The target was a GIY-YIG domain-containing protein, with this sequence: MGGWVYIMTNKRDGVLYVGVTADIAARVTQHRSGEGAAFCRRYGLKRLVYAEPHDDIRDAIAREKAMKAWKREWKVELIEKANAEWSDLYGTLV

The starting binder was this antibody Fv: VH: QVQLQESGPGLVKPSETLSLTCTVSGFSVSLGYWHWVRQAPGKGLEWLGVIFLKGMTVYNTPFTSRLTISVDTSKNQFSLKLSSVTAADTAVYYCARGSMSFLLHWGQGTLVTVSS VL: EIVLTQSPDFQSVTPKEKVTITCRASQSVASLLHWYQQKPDQSPKLLIKHASTLLSGIPSRFSGSGSGTDFTLTINSLEAEDAATYYCQQGMGIEITFGQGTKLEIK

Structure prediction before any mutation:
Amino acid sequence: MGGWVYIMTNKRDGVLYVGVTADIAARVTQHRSGEGAAFCRRYGLKRLVYAEPHDDIRDAIAREKAMKAWKREWKVELIEKANAEWSDLYGTLV
Amino acid sequence: QVQLQESGPGLVKPSETLSLTCTVSGFSVSLGYWHWVRQAPGKGLEWLGVIFLKGMTVYNTPFTSRLTISVDTSKNQFSLKLSSVTAADTAVYYCARGSMSFLLHWGQGTLVTVSS
Amino acid sequence: EIVLTQSPDFQSVTPKEKVTITCRASQSVASLLHWYQQKPDQSPKLLIKHASTLLSGIPSRFSGSGSGTDFTLTINSLEAEDAATYYCQQGMGIEITFGQGTKLEIK
């Protein structure tokens, strides 16, 4: 029973939303269509800039809680290290 | 069952590039988290970095300018290159599979000595 | 960087005794603190994840506790085979770090 921790944004160095899900393709599709989190709809967060799969959803939930507690600077640093171009990862996950 | 095996030269000259390969069996290298960790003789564990998801990497900050981790999906391998080595880079190098948070499956380790 | 400091660095112990190893983090790591055992000439082995979750196949004499900055690994009735170096490791930050290790030897 796997899970994903992920970060949505609207642009490079934009508004950040940290989430956890069992089905990243479905969940990100919901955010992009405006049917996901109200926060993502309010700020137009349609770009998936970070994704991190876990074999166990409980490990994903623990990691997501940690990342939600991070300062913005740490979230930005993680994105810059893992995805320096802030490319939308949605297409690579199909 | 996931198995990892390090391979590469055991001796590297100072200023050259240390290059190691980890061969993965029982799991696709295209999935999961692939770490490198090293341990200097008689010392503790030092995390070097991780590669995951289509080549995303996070490197331990002191190594950012010298370290490259990459994946070869056709051979189901991932690799380490550490440039400009000195005697301080002499260590046992481990590859490992885990998560972003912890390391579960470890290779046997391979000693790399940096010496003239 | 999140620094992990273990205590003690070294301990000589008698079989059947209770052994306690501590790990202190320079800032909160919540419950994302993991423990490894490394026997001589072997690779590290994950014992406990998330402070207190024992991995499958690990003897029940091992236990972990703590959250935030202060963590403890306990071996309730030491066996000779437990002679090893023990490491804590945090997964809270962007980069993984390990404690310096605690070496246990049997008297």
């Amino acid at each position: 029973m796997g899970g994903w921790v992920y970060i949505m944004t609207n642009k490079r160095d934009g508004v950040l939303y940290v989430g956890v899900t069992a089905d990243i393709a479905a969940r990100v599709t919901q955010h992009r269509s405006g049917e996901g989190a109200a926060f993502c709809r309010r700020y137009g967060l349609k770009r998936l800039v970070y994704a991190e799969p876990h074999d166990d959803i409980r490990d994903a939930i623990a990691r997501e809680k940690a990342m939600k507690a991070w300062k913005r600077e740490w979230k930005v640093e993680l994105i810059e290290k893992a995805n320096a171009e802030w490319s939308d990862l949605y297409g690579t996950l199909v | 069952q996931v198995q990892l095996q390090e391979s590469g030269p055991g001796l590297v000259k100072p200023s050259e590039t240390l290059s190691l390969t980890c061969t993965v069996s029982g799991f696709s290298v295209s999935l999961g988290y692939w770490h490198w960790v090293r341990q200097a003789p008689g010392k503790g564990l030092e995390w070097l970095g991780v590669i995951f998801l289509k080549g995303m990497t996070v490197y331990n900050t002191p190594f950012t300018s010298r370290l490259t981790i990459s994946v070869d999906t056709s051979k189901n391998q991932f690799s380490l290159k550490l440039s400009s080595v000195t005697a301080a880079d002499t260590a046992v190098y481990y590859c490992a599979r885990g998560s972003m948070s912890f390391l579960l499956h470890w290779g046997q380790g391979t000693l790399v000595t940096v010496s003239s | 960087e999140i620094v992990l400091t273990q205590s003690p660095d070294f301990q000589s112990v008698t079989p059947k005794e209770k052994v306690t190893i501590t790990c202190r983090a320079s800032q909160s790591v919540a419950s994302l603190l993991h423990w490894y055992q490394q026997k001589p000439d072997q690779s590290p082995k994950l014992l406990i994840k998330h402070a207190s979750t024992l991995l499958s196949g690990i003897p029940s004499r091992f236990s972990g506790s703590g959250s935030g900055t202060d963590f403890t690994l306990t071996i309730n009735s030491l066996e000779a085979e437990d002679a090893a170096t023990y490491y804590c490791q945090q997964g809270m930050g962007i980069e993984i770090t390990f404690g310096q290790g605690t070496k246990l030897e049997i008297k």

Let's begin with the site. On the target, a strand running from Val49 to His54 lay beside Trp4, while a largely helical stretch presented Asp59, Arg63, Trp70, Trp74, Glu77 and Lys81. The heavy chain mostly faced the strand, and the light chain the helices.

Numbering is sequential along each chain, and I'll call the best design at any point the parent sequence. Every structure and every effect on binding here came from a computer's prediction of the interface, and none was measured.

## Step 1: Heavy-chain 53

We start with heavy-chain Leu53 to Phe, in CDR-H2, where leucine rested against the target's Trp4, Ala51 and Pro53. Were the binder to take on this edit, the predicted result would be better binding, so it was carried forward. Phenylalanine met the same residues, and its broader ring probably covered this hydrophobic patch more fully.

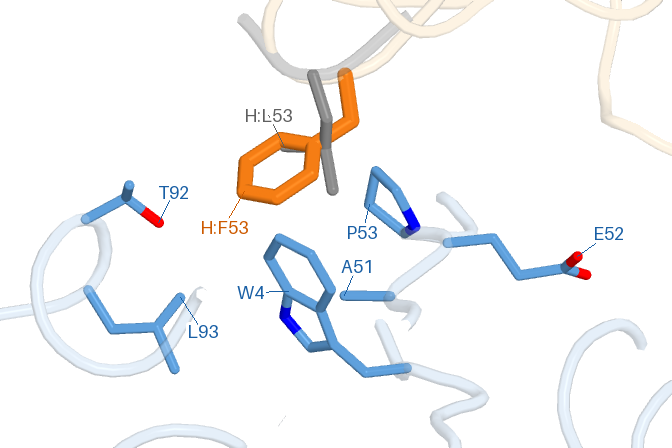
Heavy-chain Leu53 (gray) to Phe (orange), with target residues including Trp4, Ala51 and Pro53 in blue. Each close-up shows one of several predicted models, with close polar atoms joined by dashes; the discussion ignores those that don't recur across predictions.

## Step 2: Light-chain 94

Next came light-chain Ile94 to Phe, in CDR-L3. Isoleucine sat among the target's Trp70, Trp74, Glu77, Leu78 and Lys81. What this edit did, basically, was leave predicted binding as it was, and the parent sequence stood. The ring reached the same partners, suggesting that extra bulk had little to add.

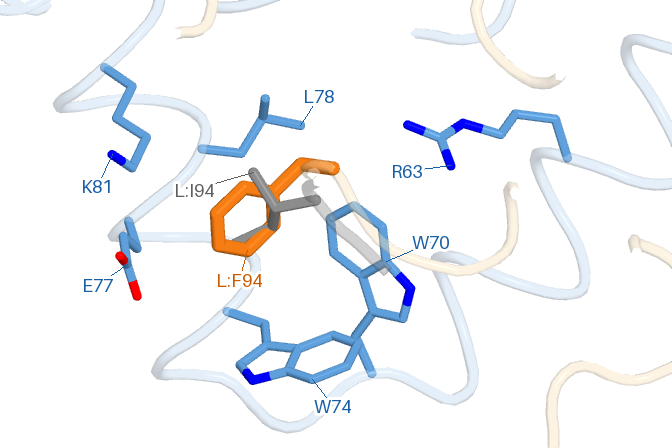
Light-chain Ile94 to Phe, with the target's Trp70, Trp74 and Leu78.

## Step 3: Light-chain 92

In the same loop, light-chain Met92 to Tyr replaced a residue that touched the target's Ala66 and made a backbone hydrogen bond to Trp70. Modelled binding afterwards was better than that of the parent sequence, and the edit was kept. Tyrosine held those contacts, added a backbone hydrogen bond to the target's Arg63, and leaned against Trp70 and Trp74. That aromatic packing likely explained the gain.

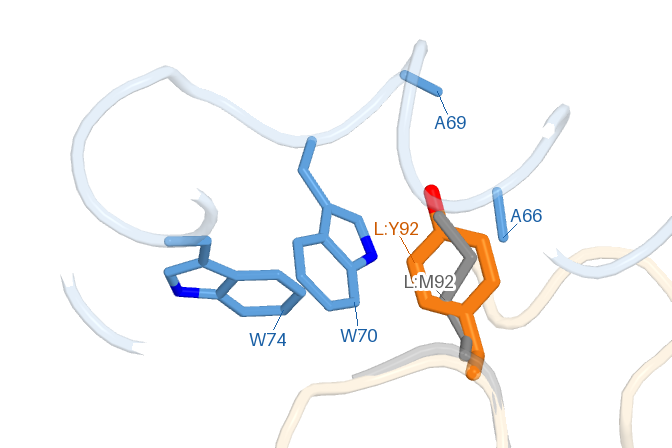
Light-chain Met92 to Tyr, with the target's Ala66, Trp70 and Trp74.

## Step 4: Heavy-chain 53 and 59

This step paired heavy-chain Phe53 to Met with heavy-chain Tyr59 to Thr. The phenylalanine touched the target's Trp4, Ala51, Pro53 and by now Leu93, while the tyrosine's backbone hydrogen-bonded to Lys81. In this variant, the predicted interaction was weakened, so both edits were dropped. Threonine kept the backbone bond, but methionine missed Leu93. Losing the ring at 53 was a plausible cause, though it wasn't tested alone.

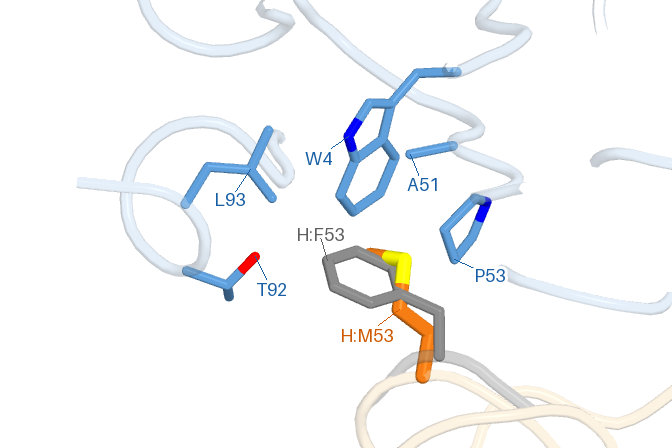
Heavy-chain Phe53 to Met, with the target's Trp4, Pro53 and Leu93.

## Step 5: Heavy-chain 57

Heavy-chain Thr57 to Glu changed a CDR-H2 residue that only grazed the target's Lys81 and Ala82. Where this edit was made, computed affinity was preserved, and the parent sequence stayed. Glutamate remained just as peripheral, apparently unable to pair with the lysine.

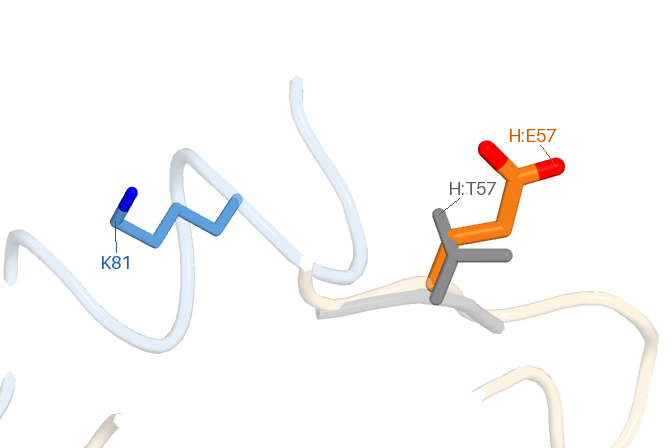
Heavy-chain Thr57 to Glu, with the target's Lys81.

## Step 6: Light-chain 94

Light-chain Ile94 to Pro revisited the side chain lodged among the target's Trp70, Trp74, Glu77, Leu78 and Lys81. Against the parent sequence, it kept predicted affinity at baseline and wasn't adopted. Proline let go of Leu78 and Lys81 but held the tryptophans and Glu77, which may have been enough.

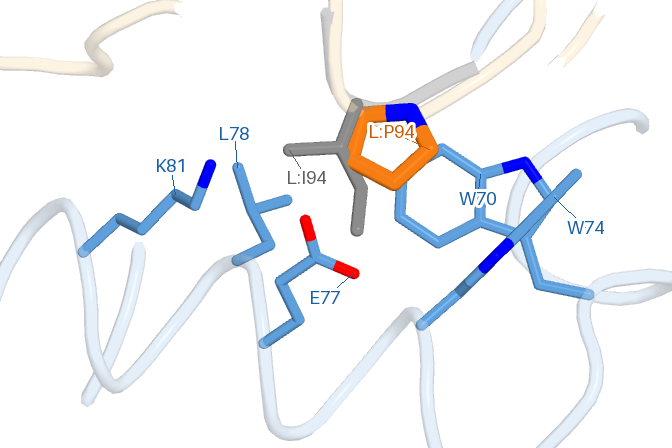
Light-chain Ile94 to Pro, with the target's Trp70, Trp74 and Glu77.

## Step 7: Light-chain 92

Now consider light-chain Tyr92 to Val, where the ring lay against the target's Ala66, Trp70 and Trp74. Were the binder to take this on, the expected result would be a loss of binding, so tyrosine stayed. Valine retained the backbone hydrogen bonds and the Ala66 contact, but seemed too short to lie against the tryptophans.

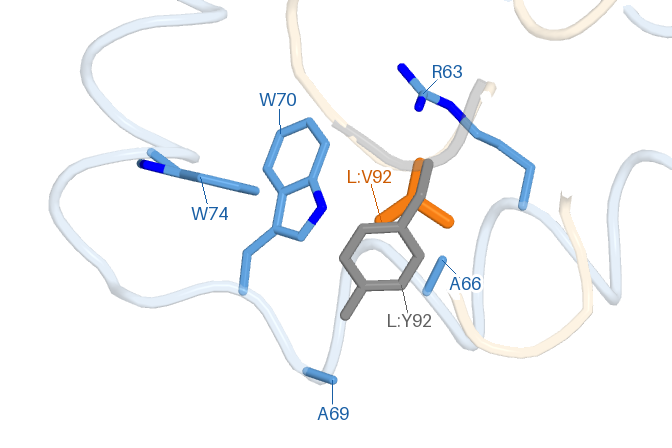
Light-chain Tyr92 to Val, with the target's Ala66, Trp70 and Trp74.

## Step 8: Heavy-chain 33 and light-chain 91

Heavy-chain Tyr33 to Val, in CDR-H1, came with light-chain Gly91 to Glu, in CDR-L3. The tyrosine touched the target's Pro53 and hydrogen-bonded to its backbone, while the glycine skimmed Arg63. What the pair did, basically, was boost predicted binding, and both entered the parent sequence.

Valine still touched Pro53 without the hydrogen bond, and glutamate bonded to Arg63 through its backbone. Nearby contacts shifted, with heavy-chain Phe52 reaching the target's Glu52 and heavy-chain Phe53 trading the target's Pro53 for Leu89. Perhaps the loops settled more comfortably, but I can't credit either edit alone.

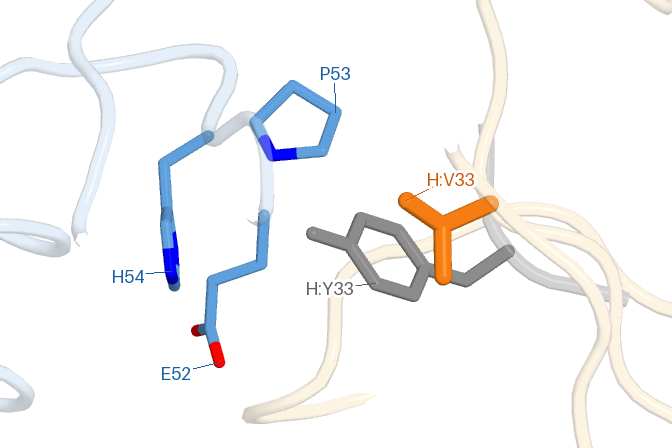
Heavy-chain Tyr33 to Val, with the target's Glu52, Pro53 and His54.

## Step 9: Heavy-chain 53 and 100

Here heavy-chain Phe53 to Tyr accompanied heavy-chain Met100 to Gln, in CDR-H3. Phenylalanine covered the target's Trp4, Ala51, Leu89 and Leu93, and methionine lay along Glu52 and Arg63. Computed binding afterwards was on par with the parent sequence, which was retained. Tyrosine lost only Leu93, and glutamine kept methionine's partners, so similar shapes probably did similar work.

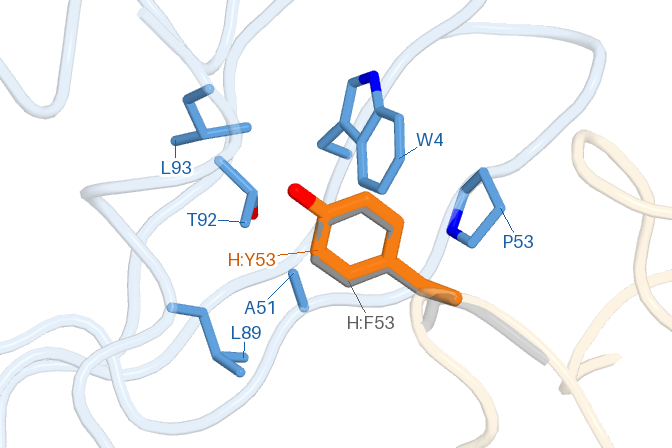
Heavy-chain Phe53 to Tyr, with the target's Trp4, Ala51 and Leu89.

## Step 10: Light-chain 93

Light-chain Gly93 to Tyr put a ring where glycine had brushed the target's Arg63, Trp70 and Trp74. In this variant, the modelled interaction was preserved, and glycine stayed. Tyrosine met Trp74 and hydrogen-bonded to Glu77, but contacts shifted elsewhere, possibly cancelling any benefit.

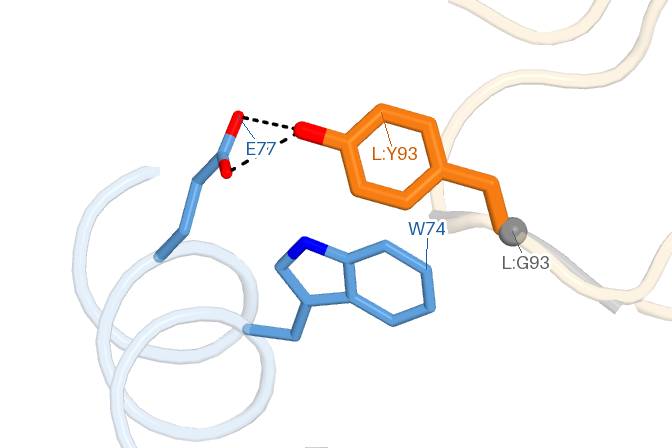
Light-chain Gly93 to Tyr, with the target's Trp74 and Glu77.

## Step 11: Heavy-chain 31

Heavy-chain Leu31 to Val shortened a CDR-H1 residue that scarcely reached the target's Pro53. With this edit made, predicted affinity held steady, and the parent sequence stood. Valine was equally marginal, so the position probably contributed little.

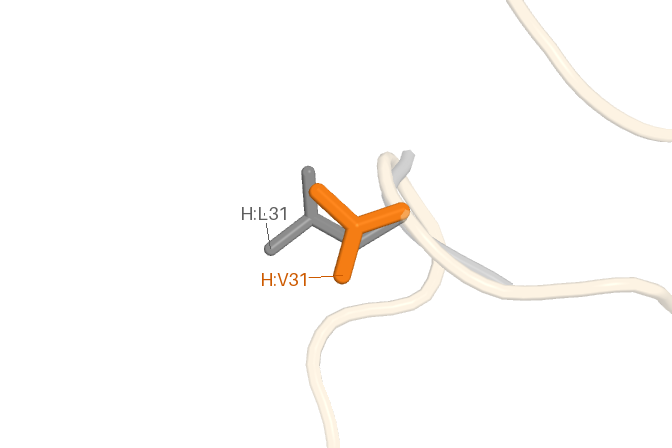
Heavy-chain Leu31 to Val, with no target residue near enough to be drawn.

## Step 12: Heavy-chain 56 and 102

Heavy-chain Met56 to Ser was combined with heavy-chain Phe102 to Ser. The methionine, in CDR-H2, nestled against the target's Ala51, Ala82 and Leu89, and the phenylalanine, in CDR-H3, against Asp59. Relative to the parent sequence, the pair lowered computed affinity and was set aside. Heavy-chain Ser56 only grazed Ala82, and heavy-chain Ser102 found no lasting partner. Lost packing at either position, or both, was the likely cost.

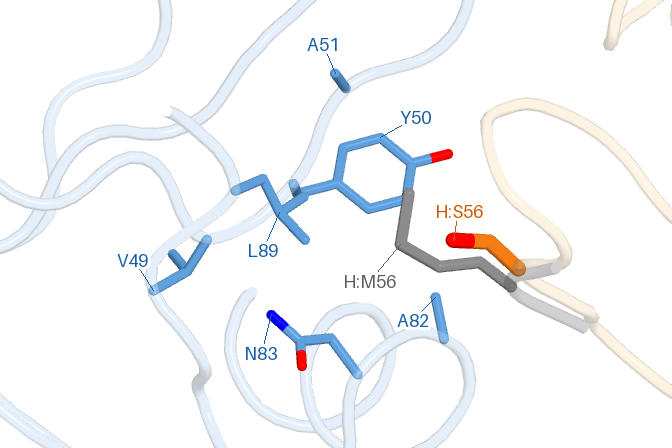
Heavy-chain Met56 to Ser, with the target's Ala51, Ala82 and Leu89.

## Step 13: Light-chain 49

In the framework, light-chain Lys49 to Tyr replaced a residue that formed a salt bridge with the target's Asp59. Were the binder to take this on, no change in binding would be expected, so lysine remained. Tyrosine hardly reached Asp59, suggesting that the bridge was worth little, as is common for charges exposed to water.

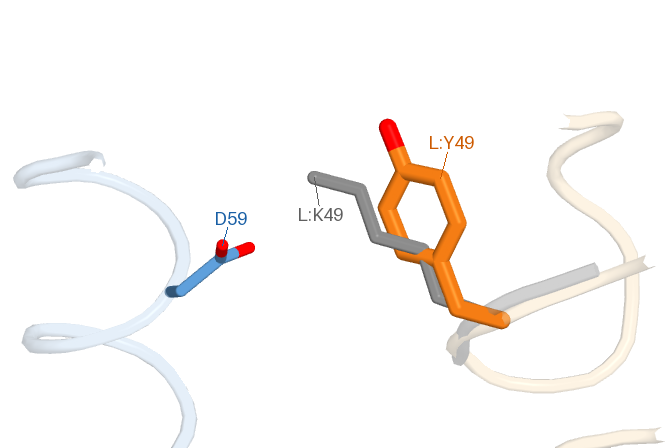
Light-chain Lys49 to Tyr, with the target's Asp59.

## Step 14: Light-chain 32 and 91

Light-chain Leu32 to Phe, in CDR-L1, came with light-chain Glu91 to Ser. Leucine skimmed the target's Ala62 and Ala66, and glutamate's backbone bonded to Arg63. What these edits did, basically, was leave predicted binding unchanged, and neither was kept. Phenylalanine settled against Ala62, Arg63 and Ala66, while serine preserved the backbone bond. The charge at 91 thus looked dispensable, although the ring could have masked a loss.

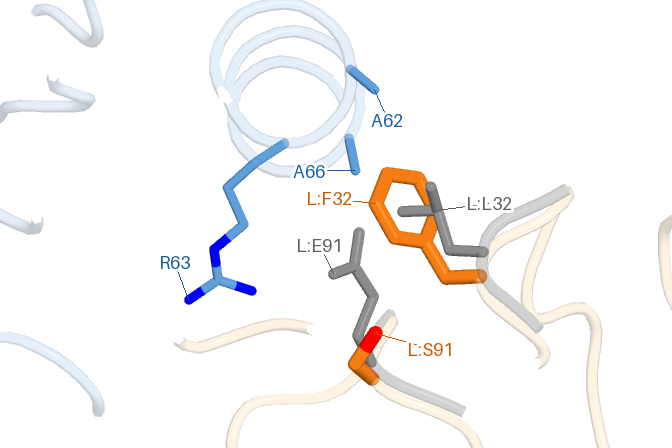
Light-chain Leu32 to Phe and Glu91 to Ser, with the target's Ala62, Arg63 and Ala66.

## Step 15: Heavy-chain 102 and light-chain 93

Heavy-chain Phe102 to Lys was paired with light-chain Gly93 to Trp. Phenylalanine rested on the target's Asp59, while glycine lightly touched Arg63, Trp70 and Trp74. Modelled binding afterwards was worse than that of the parent sequence, and both edits were discarded.

Lysine touched Asp59 without forming a salt bridge. The new tryptophan met the target's Trp70, Trp74, Glu77 and Lys81, while light-chain Ile94 lost its hold on Trp70. Crowding there, or the missing heavy-chain ring, could have been responsible.

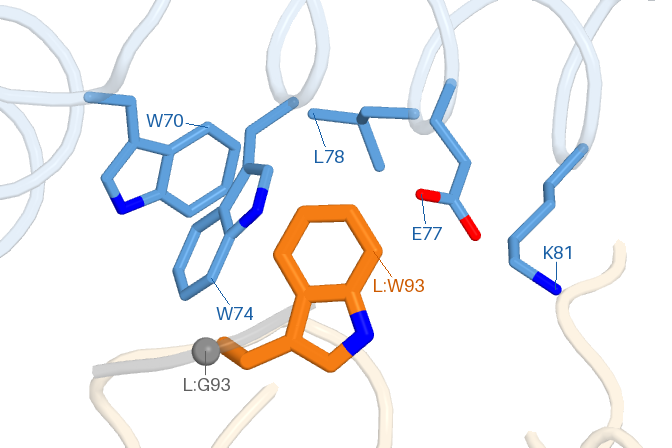
Light-chain Gly93 to Trp, with the target's Trp70, Trp74, Glu77 and Lys81.

## Step 16: Light-chain 92

Light-chain Tyr92 to Phe removed the hydroxyl from the ring touching the target's Ala66, Trp70 and Trp74. In this variant, the predicted interaction was preserved, and tyrosine stayed. Phenylalanine made the same contacts. Taken with methionine and valine, this pointed to the ring as the useful part.

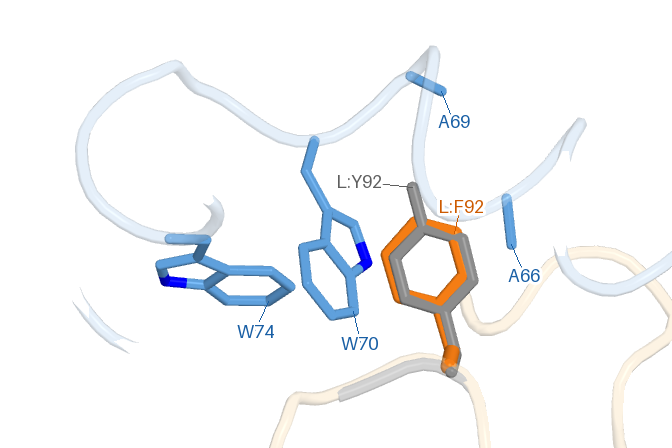
Light-chain Tyr92 to Phe, with the target's Ala66, Trp70 and Trp74.

## Step 17: Light-chain 32

Light-chain Leu32 to Tyr enlarged a residue at the fringe of the target's Ala62 and Ala66. Where this edit was made, computed affinity held level, so the parent sequence stood. Tyrosine lay against both alanines and hydrogen-bonded to their backbones. The contacts didn't explain why that brought no gain.

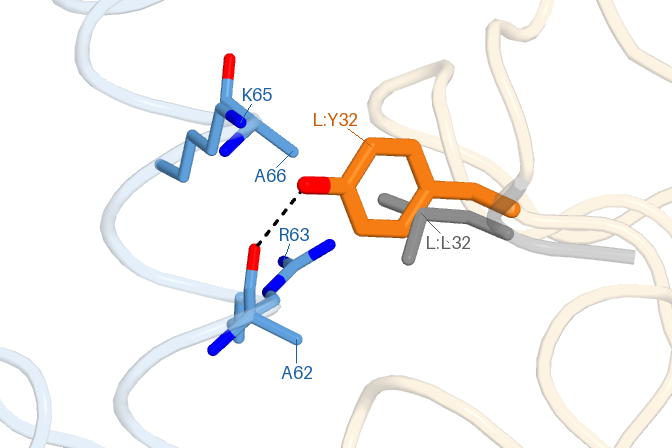
Light-chain Leu32 to Tyr, with the target's Ala62 and Ala66.

## Step 18: Heavy-chain 33 and 101

Heavy-chain Val33 to Trp came with heavy-chain Ser101 to Arg, in CDR-H3. Valine touched the target's Pro53, and serine brushed His54 and Arg63. With the parent sequence as the baseline, the pair lowered predicted affinity and was dropped. Tryptophan contacted Glu52 and Pro53 and restored the hydrogen bond to Pro53's backbone, while arginine pressed against the target's Arg63. Repulsion between those positive charges was a plausible cause, though bulk at 33 may also have mattered.

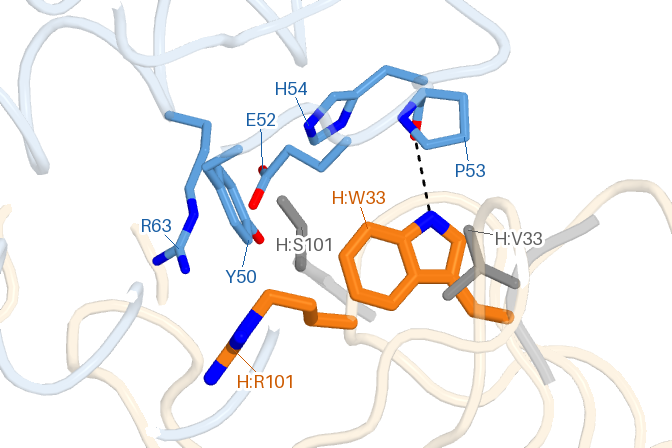
Heavy-chain Val33 to Trp and Ser101 to Arg, with the target's Glu52, Pro53 and Arg63.

## The resulting design

The best design overall was the one from step 8: VH: QVQLQESGPGLVKPSETLSLTCTVSGFSVSLGVWHWVRQAPGKGLEWLGVIFFKGMTVYNTPFTSRLTISVDTSKNQFSLKLSSVTAADTAVYYCARGSMSFLLHWGQGTLVTVSS VL: EIVLTQSPDFQSVTPKEKVTITCRASQSVASLLHWYQQKPDQSPKLLIKHASTLLSGIPSRFSGSGSGTDFTLTINSLEAEDAATYYCQQEYGIEITFGQGTKLEIK

It carried heavy-chain Tyr33 to Val and Leu53 to Phe, with light-chain Gly91 to Glu and Met92 to Tyr. Its predicted binding was far better than the starting binder's, and its interface was modelled with confidence.

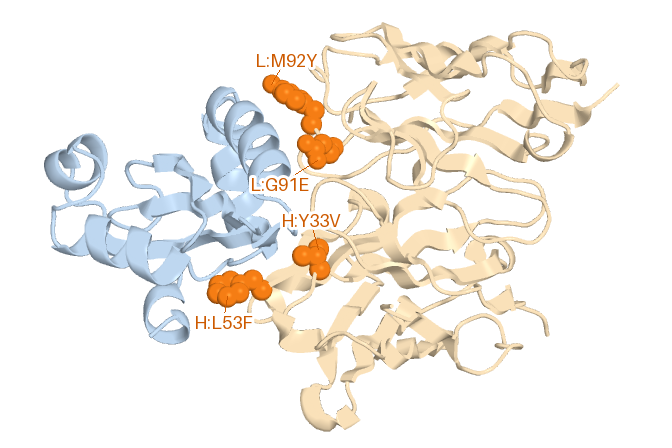
The whole final complex, with the target pale blue, the binder pale orange and side chains that differ from the start as orange spheres.

So what did this target want? Most clearly, the predictions favored aromatic rings at heavy-chain 53, against the target's patch around Trp4 and Ala51, and at light-chain 92, against the target's Trp70 and Trp74. Light-chain 94 shared those tryptophans and accepted nonpolar side chains of quite different shapes.

The predictions also favored heavy-chain Val33 and light-chain Glu91 as a pair, with the latter holding the target's Arg63 through its backbone. They supported keeping large hydrophobic residues at heavy-chain 56 and 102, though that evidence came only from paired edits. Salt bridges from heavy-chain Arg97 to the target's Asp55 and from light-chain Glu95 to its Lys81 remained, but were never tested.

Extra contacts from light-chain 32 or 93 brought no predicted benefit. The predictions argued against giving up the ring at light-chain 92 or heavy-chain 53, against shrinking heavy-chain 56 and 102 together and, more tentatively, against placing a positive charge beside the target's Arg63.